The target is an Hpt domain protein from Marinilabiliaceae, with the sequence: MIEKIKKGFINDTLNDLKTIENDLNADMANNAPEGVVEKVFMTVHKIKGTAPMVGIEGLDDIAVKMERVYNAIRNGNLSLSEEIVSNTMKLIPALKAELSNIQQNNLDSEDVNKSLRFFESLI

The starting design is a 74-residue minibinder, with the sequence: LTPEQREIVEETMAEFRENANRAIARQGRIERREGRRAGSEAARAAVRALFRDYRASFDEFAPVLRARIIRELQ

Modelled complex:
């Protein structure tokens, strides 16, 4: 049973992450920022609350940091910026890699860590 | 639900709680190791905040996962 629930969570979350990437590449942060912000927040919020229960590791640090920033944006305490969008686009591949159980050997771990430090500096 | 289906739900939910507890313990060790370098009440407060934050998240999503298990049984 747990493997069925885990598989469903992975597939749903990969689809949500793909939608976010498409929206951000289409400059939707400029045209519909509230919708994009809410989608990112809800996606990482669900990752934080669900991934550990279904036995997926390696997502928590990324999801928590993104959640804090996007919660501040949706509450009006921080403005969405090109720098936030750029760093979001760097972290999404790391989330997808962990969900897919694929080693991203060409994924620059220093670049991921730099984006995590950027998000930490905002809160 | 049949008695057998109810047992599957409870066993699966128990596995989810066990996985969540392991994840919290791992993160708590990381926070204490980093806080030991800082050496303070700030480290203990960070661990307590982490624990509260994850507990709230699990309480929110546990019913969602239970509903998904029941859906798989039907």
């Amino acid at each position: 049973m747990i493997e069925k629930i885990k598989k469903g969570f992975i597939n749903d979350t990969l689809n949500d992450l793909k939608t976010i990437e498409n929206d951000l590449n289409a400059d939707m942060a400029n045209n519909a920022p509230e919708g994009v912000v809410e989608k990112v927040f809800m996606t990482v919020h669900k990752i934080k609350g669900t991934a550990p229960m279904v036995g997926i590791e390696g997502l928590d640090d990324i999801a928590v940091k993104m959640e804090r920033v996007y919660n501040a944006i949706r509450n009006g305490n921080l403005s969405l910026s090109e720098e936030i969008v750029s760093n979001t686009m760097k972290l999404i591949p790391a989330l997808k890699a962990e969900l897919s159980n694929i080693q991203q050997n060409n994924l620059d771990s220093e670049d991921v860590n730099k984006s995590l430090r950027f998000f930490e500096s905002l809160i | 639900l049949t008695p057998e289906q109810r047992e599957i739900v409870e066993e699966t939910m128990a596995e989810f709680r066990e996985n969540a507890n392991r994840a919290i313990a791992r993160q708590g060790r990381i926070e204490r190791r980093e806080g030991r370098r800082a050496g303070s009440e700030a480290a203990r407060a960070a661990v307590r905040a982490l624990f509260r934050d994850y507990r709230a998240s699990f309480d929110e999503f546990a019913p969602v996962l239970r509903a998904r298990i029941i859906r798989e049984l039907q």

The site is largely helical. Target residues M1, I2 and I5, together with the stretch from G49 to V54, offer a mostly nonpolar surface, bordered by D12, H45, K46, K48 and D60. The binder meets it with two helices, the first presenting T12, E15, F16 and N19, among others, and the second a series of side chains from D53 to L73. All structures and binding outcomes here come from computation rather than experiment. Each round alters the incumbent, meaning the best design so far, and is judged against it.

## Round 1: F16I

Predicted affinity following F16I turns out essentially unchanged. On the binder's first helix, F16 lies against target I2, I5, M53 and V54, whereas the smaller isoleucine reaches only M53. A nonpolar side chain apparently suffices here without the full reach of the ring. The starting design remains the incumbent.

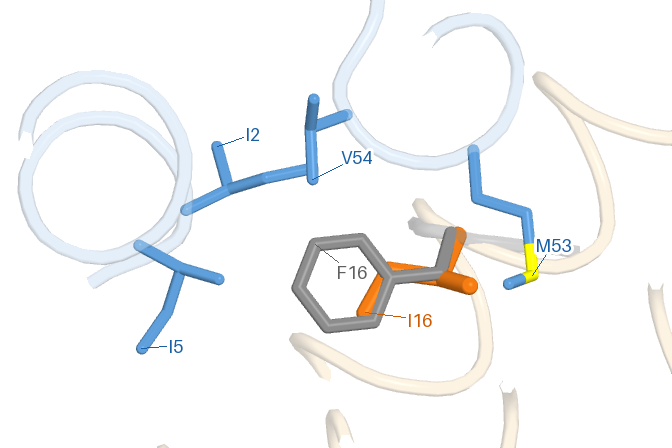
F16I beside target I2, I5, M53 and V54, with the old side chain in gray, the new in orange and target residues in blue. These views use one predicted model apiece and draw its polar contacts as dashes; some don't hold up in repeat predictions, and the text doesn't count them.

## Round 2: T12Y and N19V

The verdict on T12Y with N19V is far poorer predicted binding. In the incumbent, T12 touches target M1 and I2, while N19 rests on target M53 and hydrogen-bonds to its backbone. The variant cannot be placed reliably and is dropped. Valine cannot make that side-chain bond, and tyrosine may crowd the target's N-terminus, but the effects cannot be separated.

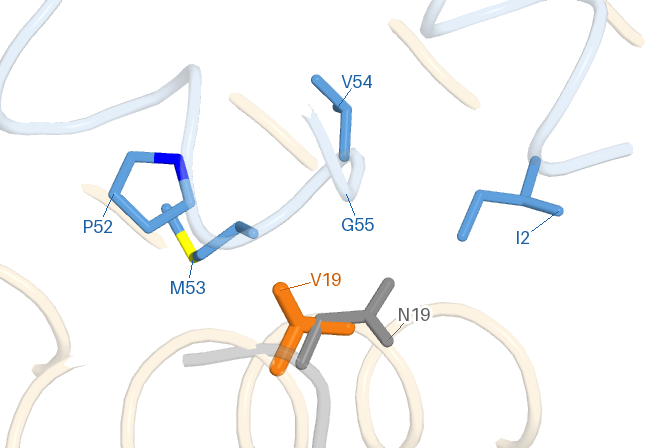
N19V, overlaid on the earlier pose, near target I2 and P52 to G55.

## Round 3: Y54Q

Following Y54Q, modelled binding to the target is about the same. Y54, on the binder's second helix, leans against target D60, while glutamine finds no lasting partner. The tyrosine contact therefore seems to contribute little in this design, and the incumbent stands.

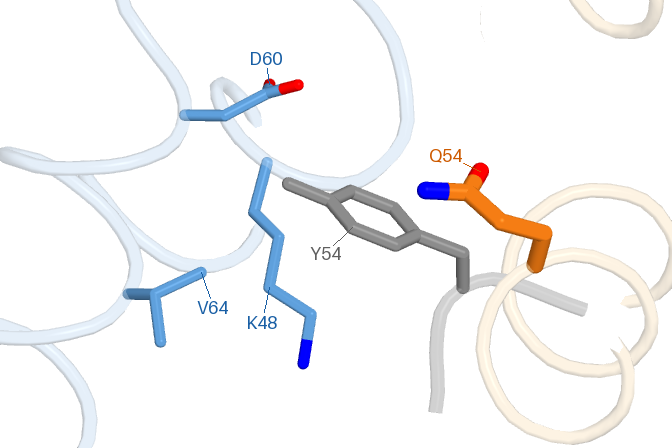
Y54Q with target K48, D60 and V64.

## Round 4: E60K

If the binder acquires E60K, the complex is expected to be as stable as before. Glutamate and lysine both lie against target H45 and hydrogen-bond to it. Histidine can donate or accept such bonds, which may explain the indifference to charge. Elsewhere, binder R68 no longer sits close to the like-charged target K46. The change is not kept.

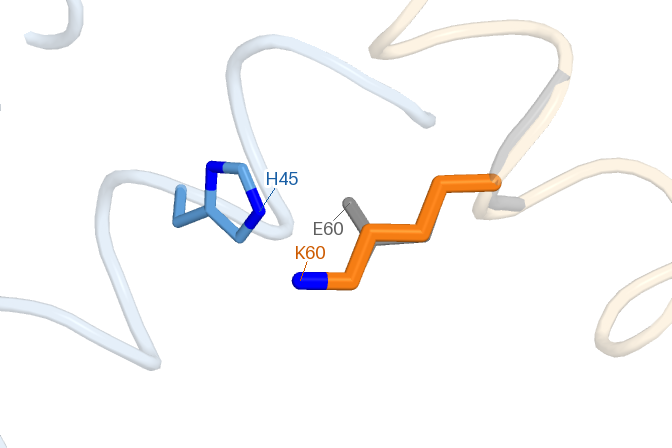
E60K next to target H45.

## Round 5: R26Q and L65G

By the model's reckoning, the variant with R26Q and L65G is a far weaker binder than the incumbent. Binder R26 only grazes target E57 and D60, but L65 nestles against target T50, M53 and V54. No dependable pose emerges, and the pair is rejected. Glycine removes nonpolar packing and may loosen the second helix, making it the likelier cause, although it is not tested alone.

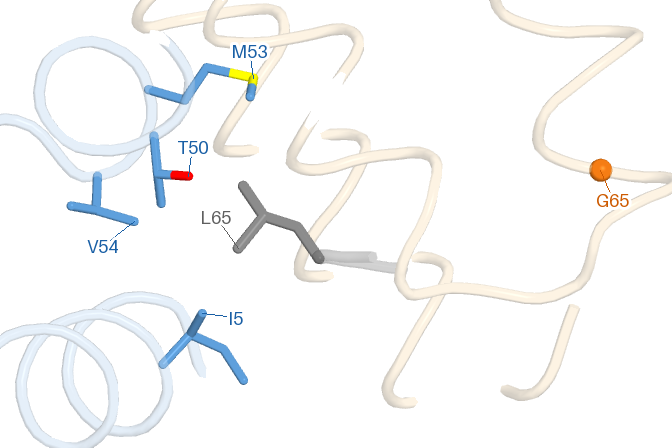
L65G, overlaid on the earlier pose, with target I5, T50, M53 and V54.

## Round 6: F61L

With F61L, affinity for the target is predicted to fall sharply. The ring of binder F61 covers target H45, K46 and G49, whereas the leucine variant has no well-defined placement. Because glycine lacks a side chain, G49 plausibly leaves a flat patch that suits a ring better than a branched group. F61 stays.

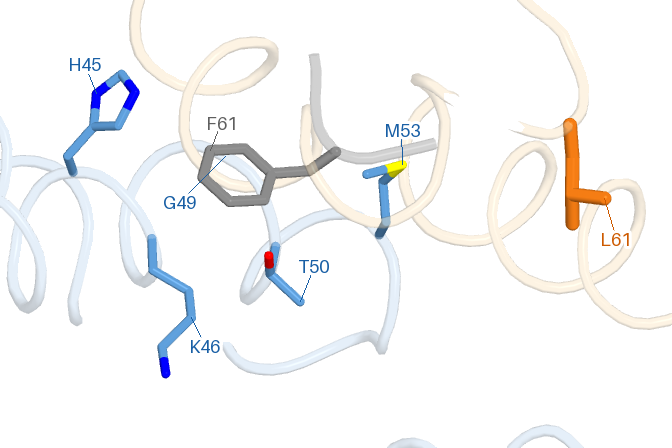
F61L, overlaid on the earlier pose, with target H45, K46, G49, T50 and M53.

## Round 7: E10R

Computed affinity after E10R proves much the same. Neither side chain at this first-helix position holds a contact with the target, which probably explains why charge reversal is tolerated. Binder R68 again parts from target K46, and the incumbent is retained.

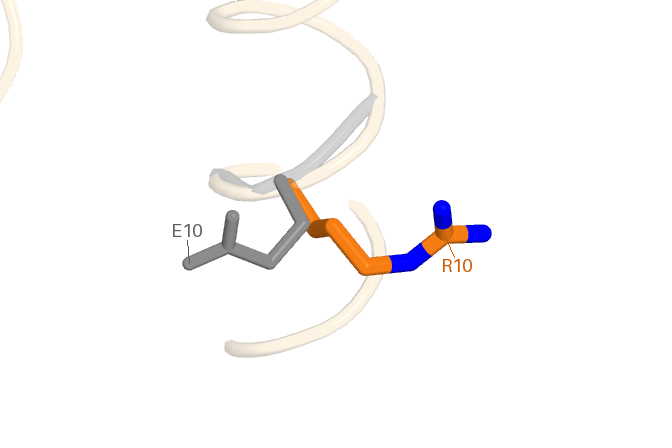
E10R, with no target residue near enough to be drawn.

## Round 8: E15M and F16L

The net result of E15M with F16L is that predicted binding is unaffected. Methionine touches target I2 as glutamate does. Leucine keeps the phenylalanine's contacts with target I2, M53 and V54 but loses I5, and binder R68 moves away from target K46. Like round 1, this suggests that position 16 accepts an aliphatic side chain. Neither change is adopted.

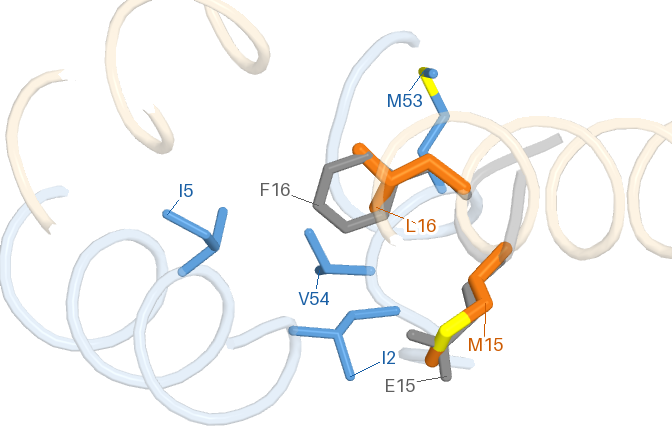
E15M and F16L beside target I2, I5, M53 and V54.

## Round 9: N19T and F61E

Following N19T and F61E, modelled binding is greatly reduced. The variant has no trustworthy pose and is discarded. Threonine may be too short to reproduce the bond from N19 to the backbone of target M53, while glutamate puts a charge where F61 covers target H45, K46 and G49. Round 6 suggests that losing the ring could be enough, but both changes may contribute.

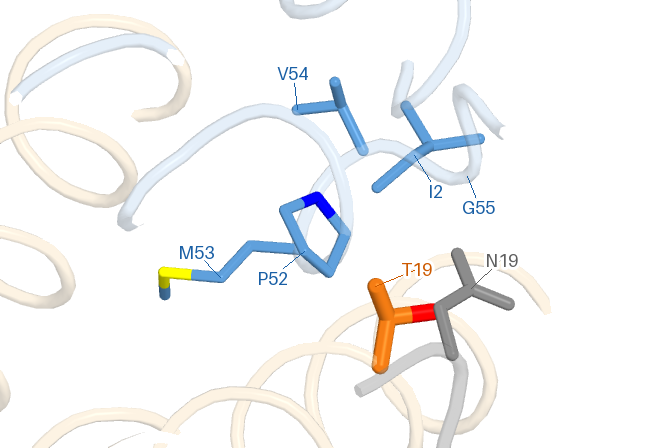
N19T near target I2 and P52 to G55.

## Round 10: F16W and A20E

Should the binder take on F16W and A20E, the complex is predicted to be less stable. Tryptophan preserves the contacts with target I2, I5, M53 and V54, while glutamate loses alanine's faint touch on P52 and M53. Binder Q27 gains a hydrogen bond to target D60, binder E72 meets target K4, and binder R68 leaves target K46. These contacts do not explain the decline, though added bulk or a charge near nonpolar surface might. The incumbent stands.

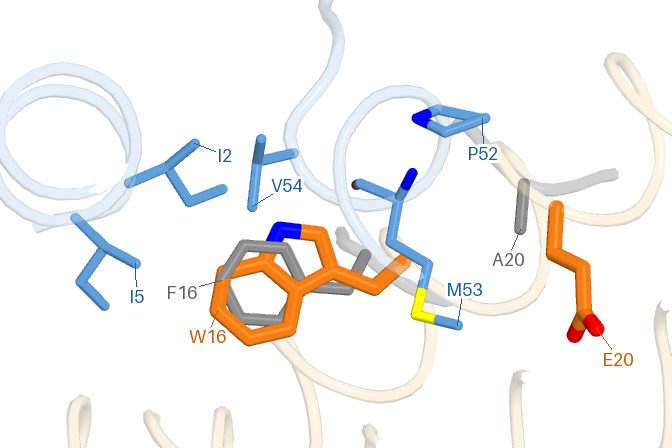
F16W and A20E with target I2, I5, P52, M53 and V54.

## Round 11: F16D

The model rates the F16D variant a much weaker binder than the incumbent. Where phenylalanine sits among target I2, I5, M53 and V54, aspartate yields no reliable complex. Since isoleucine is tolerated, the likely problem is the cost of burying a short, charged group in nonpolar surroundings. F16 is retained.

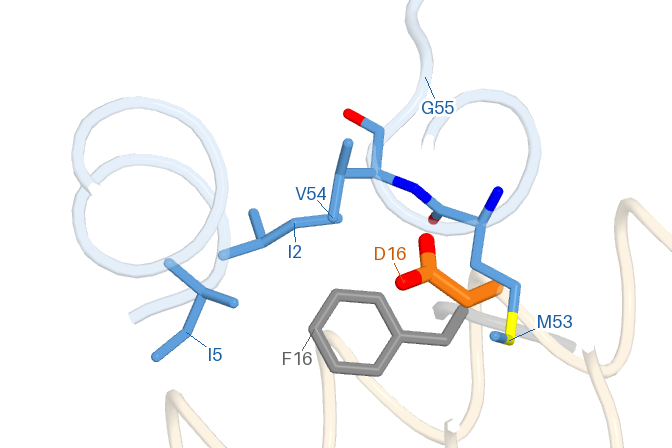
F16D, overlaid on the earlier pose, with target I2, I5, M53, V54 and G55.

## Round 12: T12W

With T12W, affinity is expected to decrease. Threonine touches target M1 and I2, but tryptophan touches only M1, and binder I8 and I69 both lose their own hold on M1. The large ring probably disturbs the packing around the target's N-terminus. Binder Y54 newly reaches target V64 and binder R68 separates from target K46, evidently without compensating. The change is dropped.

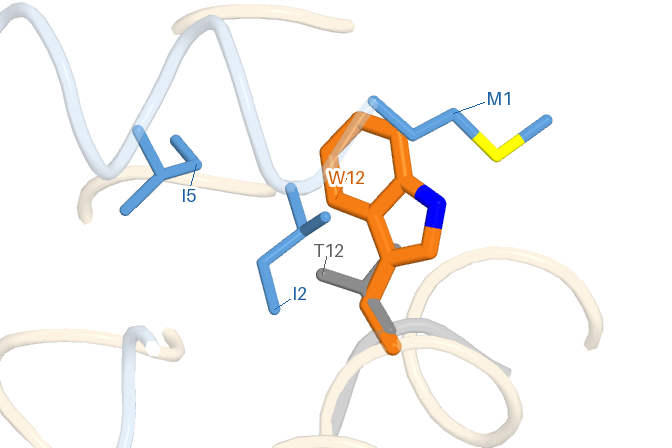
T12W beside target M1, I2 and I5.

## Round 13: E72F

Predicted affinity following E72F comes out about level. Near the end of the binder's second helix, glutamate touches target M1, and phenylalanine extends this to K4 and I5. Binder R68 again leaves target K46. Broader contact at this edge seems to bring no advantage, so E72 stays.

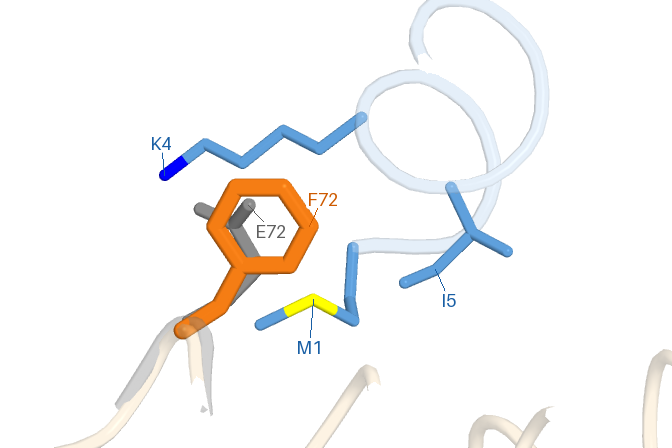
E72F with target M1, K4 and I5.

## Round 14: N19D

For N19D, the verdict is much poorer computed binding. Binder N19 rests on target M53 and bonds to its backbone, whereas the aspartate variant cannot be positioned with confidence. Aspartate has nearly the same shape but is charged and lacks the amide's hydrogen-bond donor. A need for that donor would also fit rounds 2 and 9, assuming threonine's hydroxyl is poorly placed. N19 is kept.

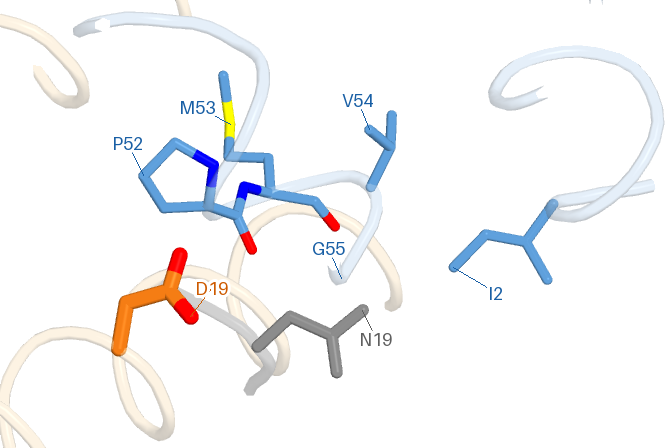
N19D, overlaid on the earlier pose, near target I2 and P52 to G55.

## Round 15: G35T

Following G35T, predicted binding is enhanced. Neither residue at this first-helix position makes a lasting target contact, so the interface offers no direct explanation. Binder R68 moves away from target K46, but that also happens in variants that gain nothing. Replacing a flexible glycine may instead steady the binder's fold. The G35T variant becomes the incumbent.

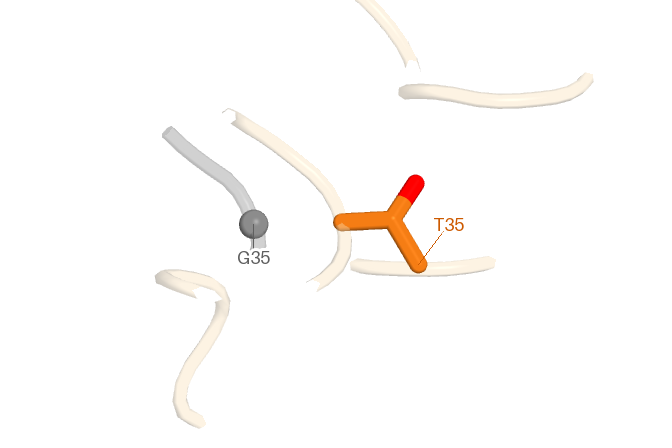
G35T, with the old binder overlaid on the new pose and no target residue near enough to be drawn.

## Round 16: N19F and A23V

Given N19F and A23V, the complex is expected to be far less stable. In the incumbent, N19 bonds to the backbone of target M53 and A23 sits against target P52. The variant finds no convincing pose and is set aside. Phenylalanine cannot supply the hydrogen bond, in keeping with round 14, though valine may also crowd P52.

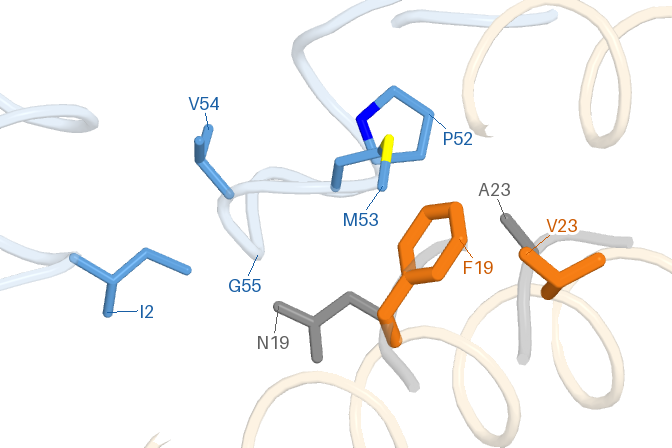
N19F and A23V near target I2 and P52 to G55.

## Round 17: F16M and A20I

As modelled, the variant with F16M and A20I binds more weakly than the incumbent. Methionine keeps target I2, I5 and M53 but loses V54, and isoleucine presses on P52 and M53, which alanine only brushes. Binder A23 loses target P52, binder Y54 trades target K48 for P52, binder N19 reaches target G55, and binder D53 leaves target E67. This rearrangement suggests crowding at position 20, although neither this round nor round 10 isolates it. Both changes are dropped.

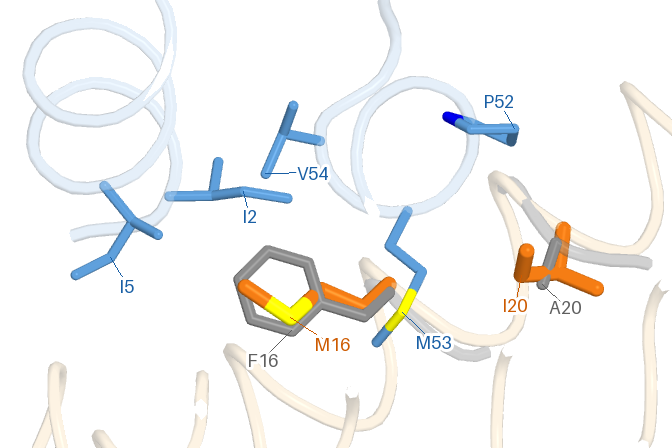
F16M and A20I with target I2, I5, P52, M53 and V54.

## Round 18: D53Q

With D53Q, affinity is predicted to decline. On the second helix, binder D53 forms a salt bridge with target K48 while lying near the like-charged target E67. Glutamine merely skims target K48 and R68. The lost attraction apparently outweighs any relief from repulsion, and D53 stays.

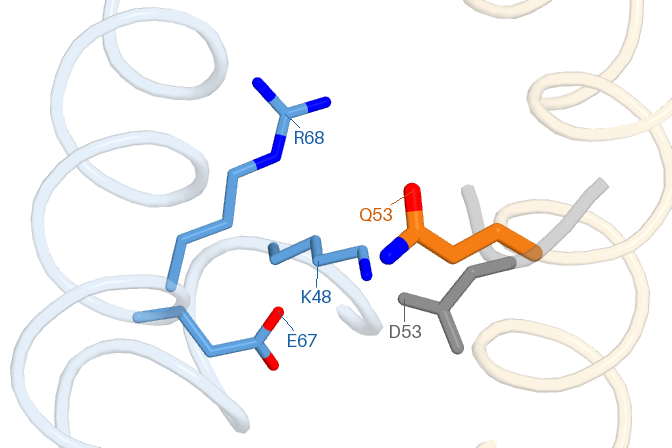
D53Q with target K48, E67 and R68.

## Round 19: D59R and I69V

Computed affinity following D59R and I69V turns out higher. Both lie on the binder's second helix. Position 59 has no persistent target contact before or after, valine touches target M1 and I5 as isoleucine does, and binder T12 loses target I2. The contacts do not account for the gain, and neither change can be credited alone. Both are carried forward.

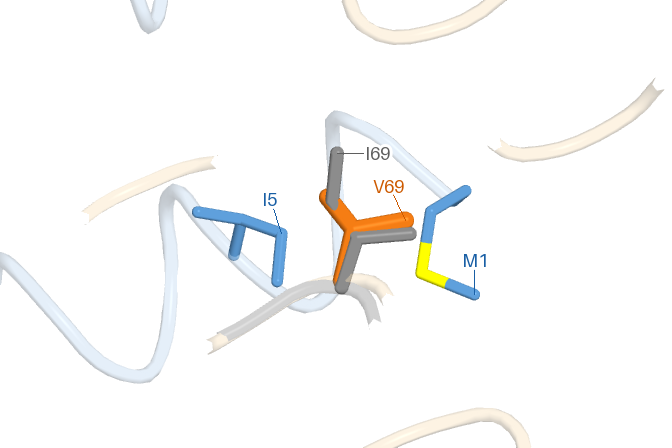
I69V beside target M1 and I5.

## The resulting design

The best design overall combines G35T, D59R and I69V. It has a confidently modelled interface and is predicted to bind far better than the starting design. Its sequence is: LTPEQREIVEETMAEFRENANRAIARQGRIERRETRRAGSEAARAAVRALFRDYRASFREFAPVLRARVIRELQ

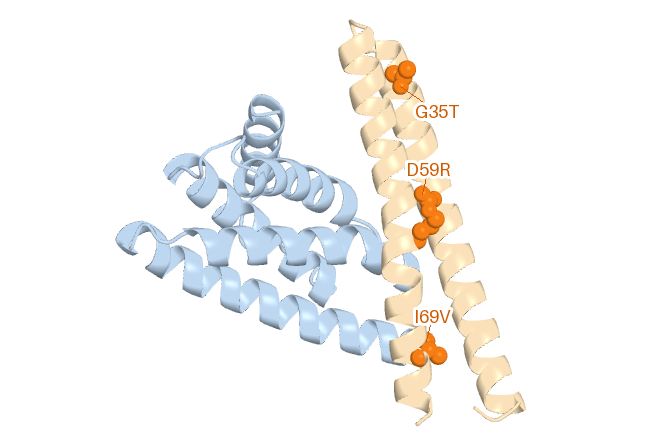
The whole final complex, with the target in pale blue, the binder in pale orange and the side chains that differ from the start as orange spheres.

The predictions favor a binder that covers the nonpolar surface around target M53 and keeps particular polar contacts beside it. The clearest preferences on the binder are an aromatic ring at 61 over target G49, asparagine at 19 to bond with the backbone of target M53, and a nonpolar residue at 16, where phenylalanine, isoleucine and probably leucine serve. An acidic residue at 53, facing target K48, also helps. Leucine at 65 and small residues at 20 and 23 appear advisable, though that evidence comes only from paired changes.

The predictions disfavor aspartate at binder positions 16 and 19, loss of the ring at 61, and a bulky aromatic at 12, while positions 10, 54, 60 and 72 tolerate the substitutions tried. They favor threonine at 35 and the combination of R59 with V69, which leave the central contacts intact and may act through the binder's own structure.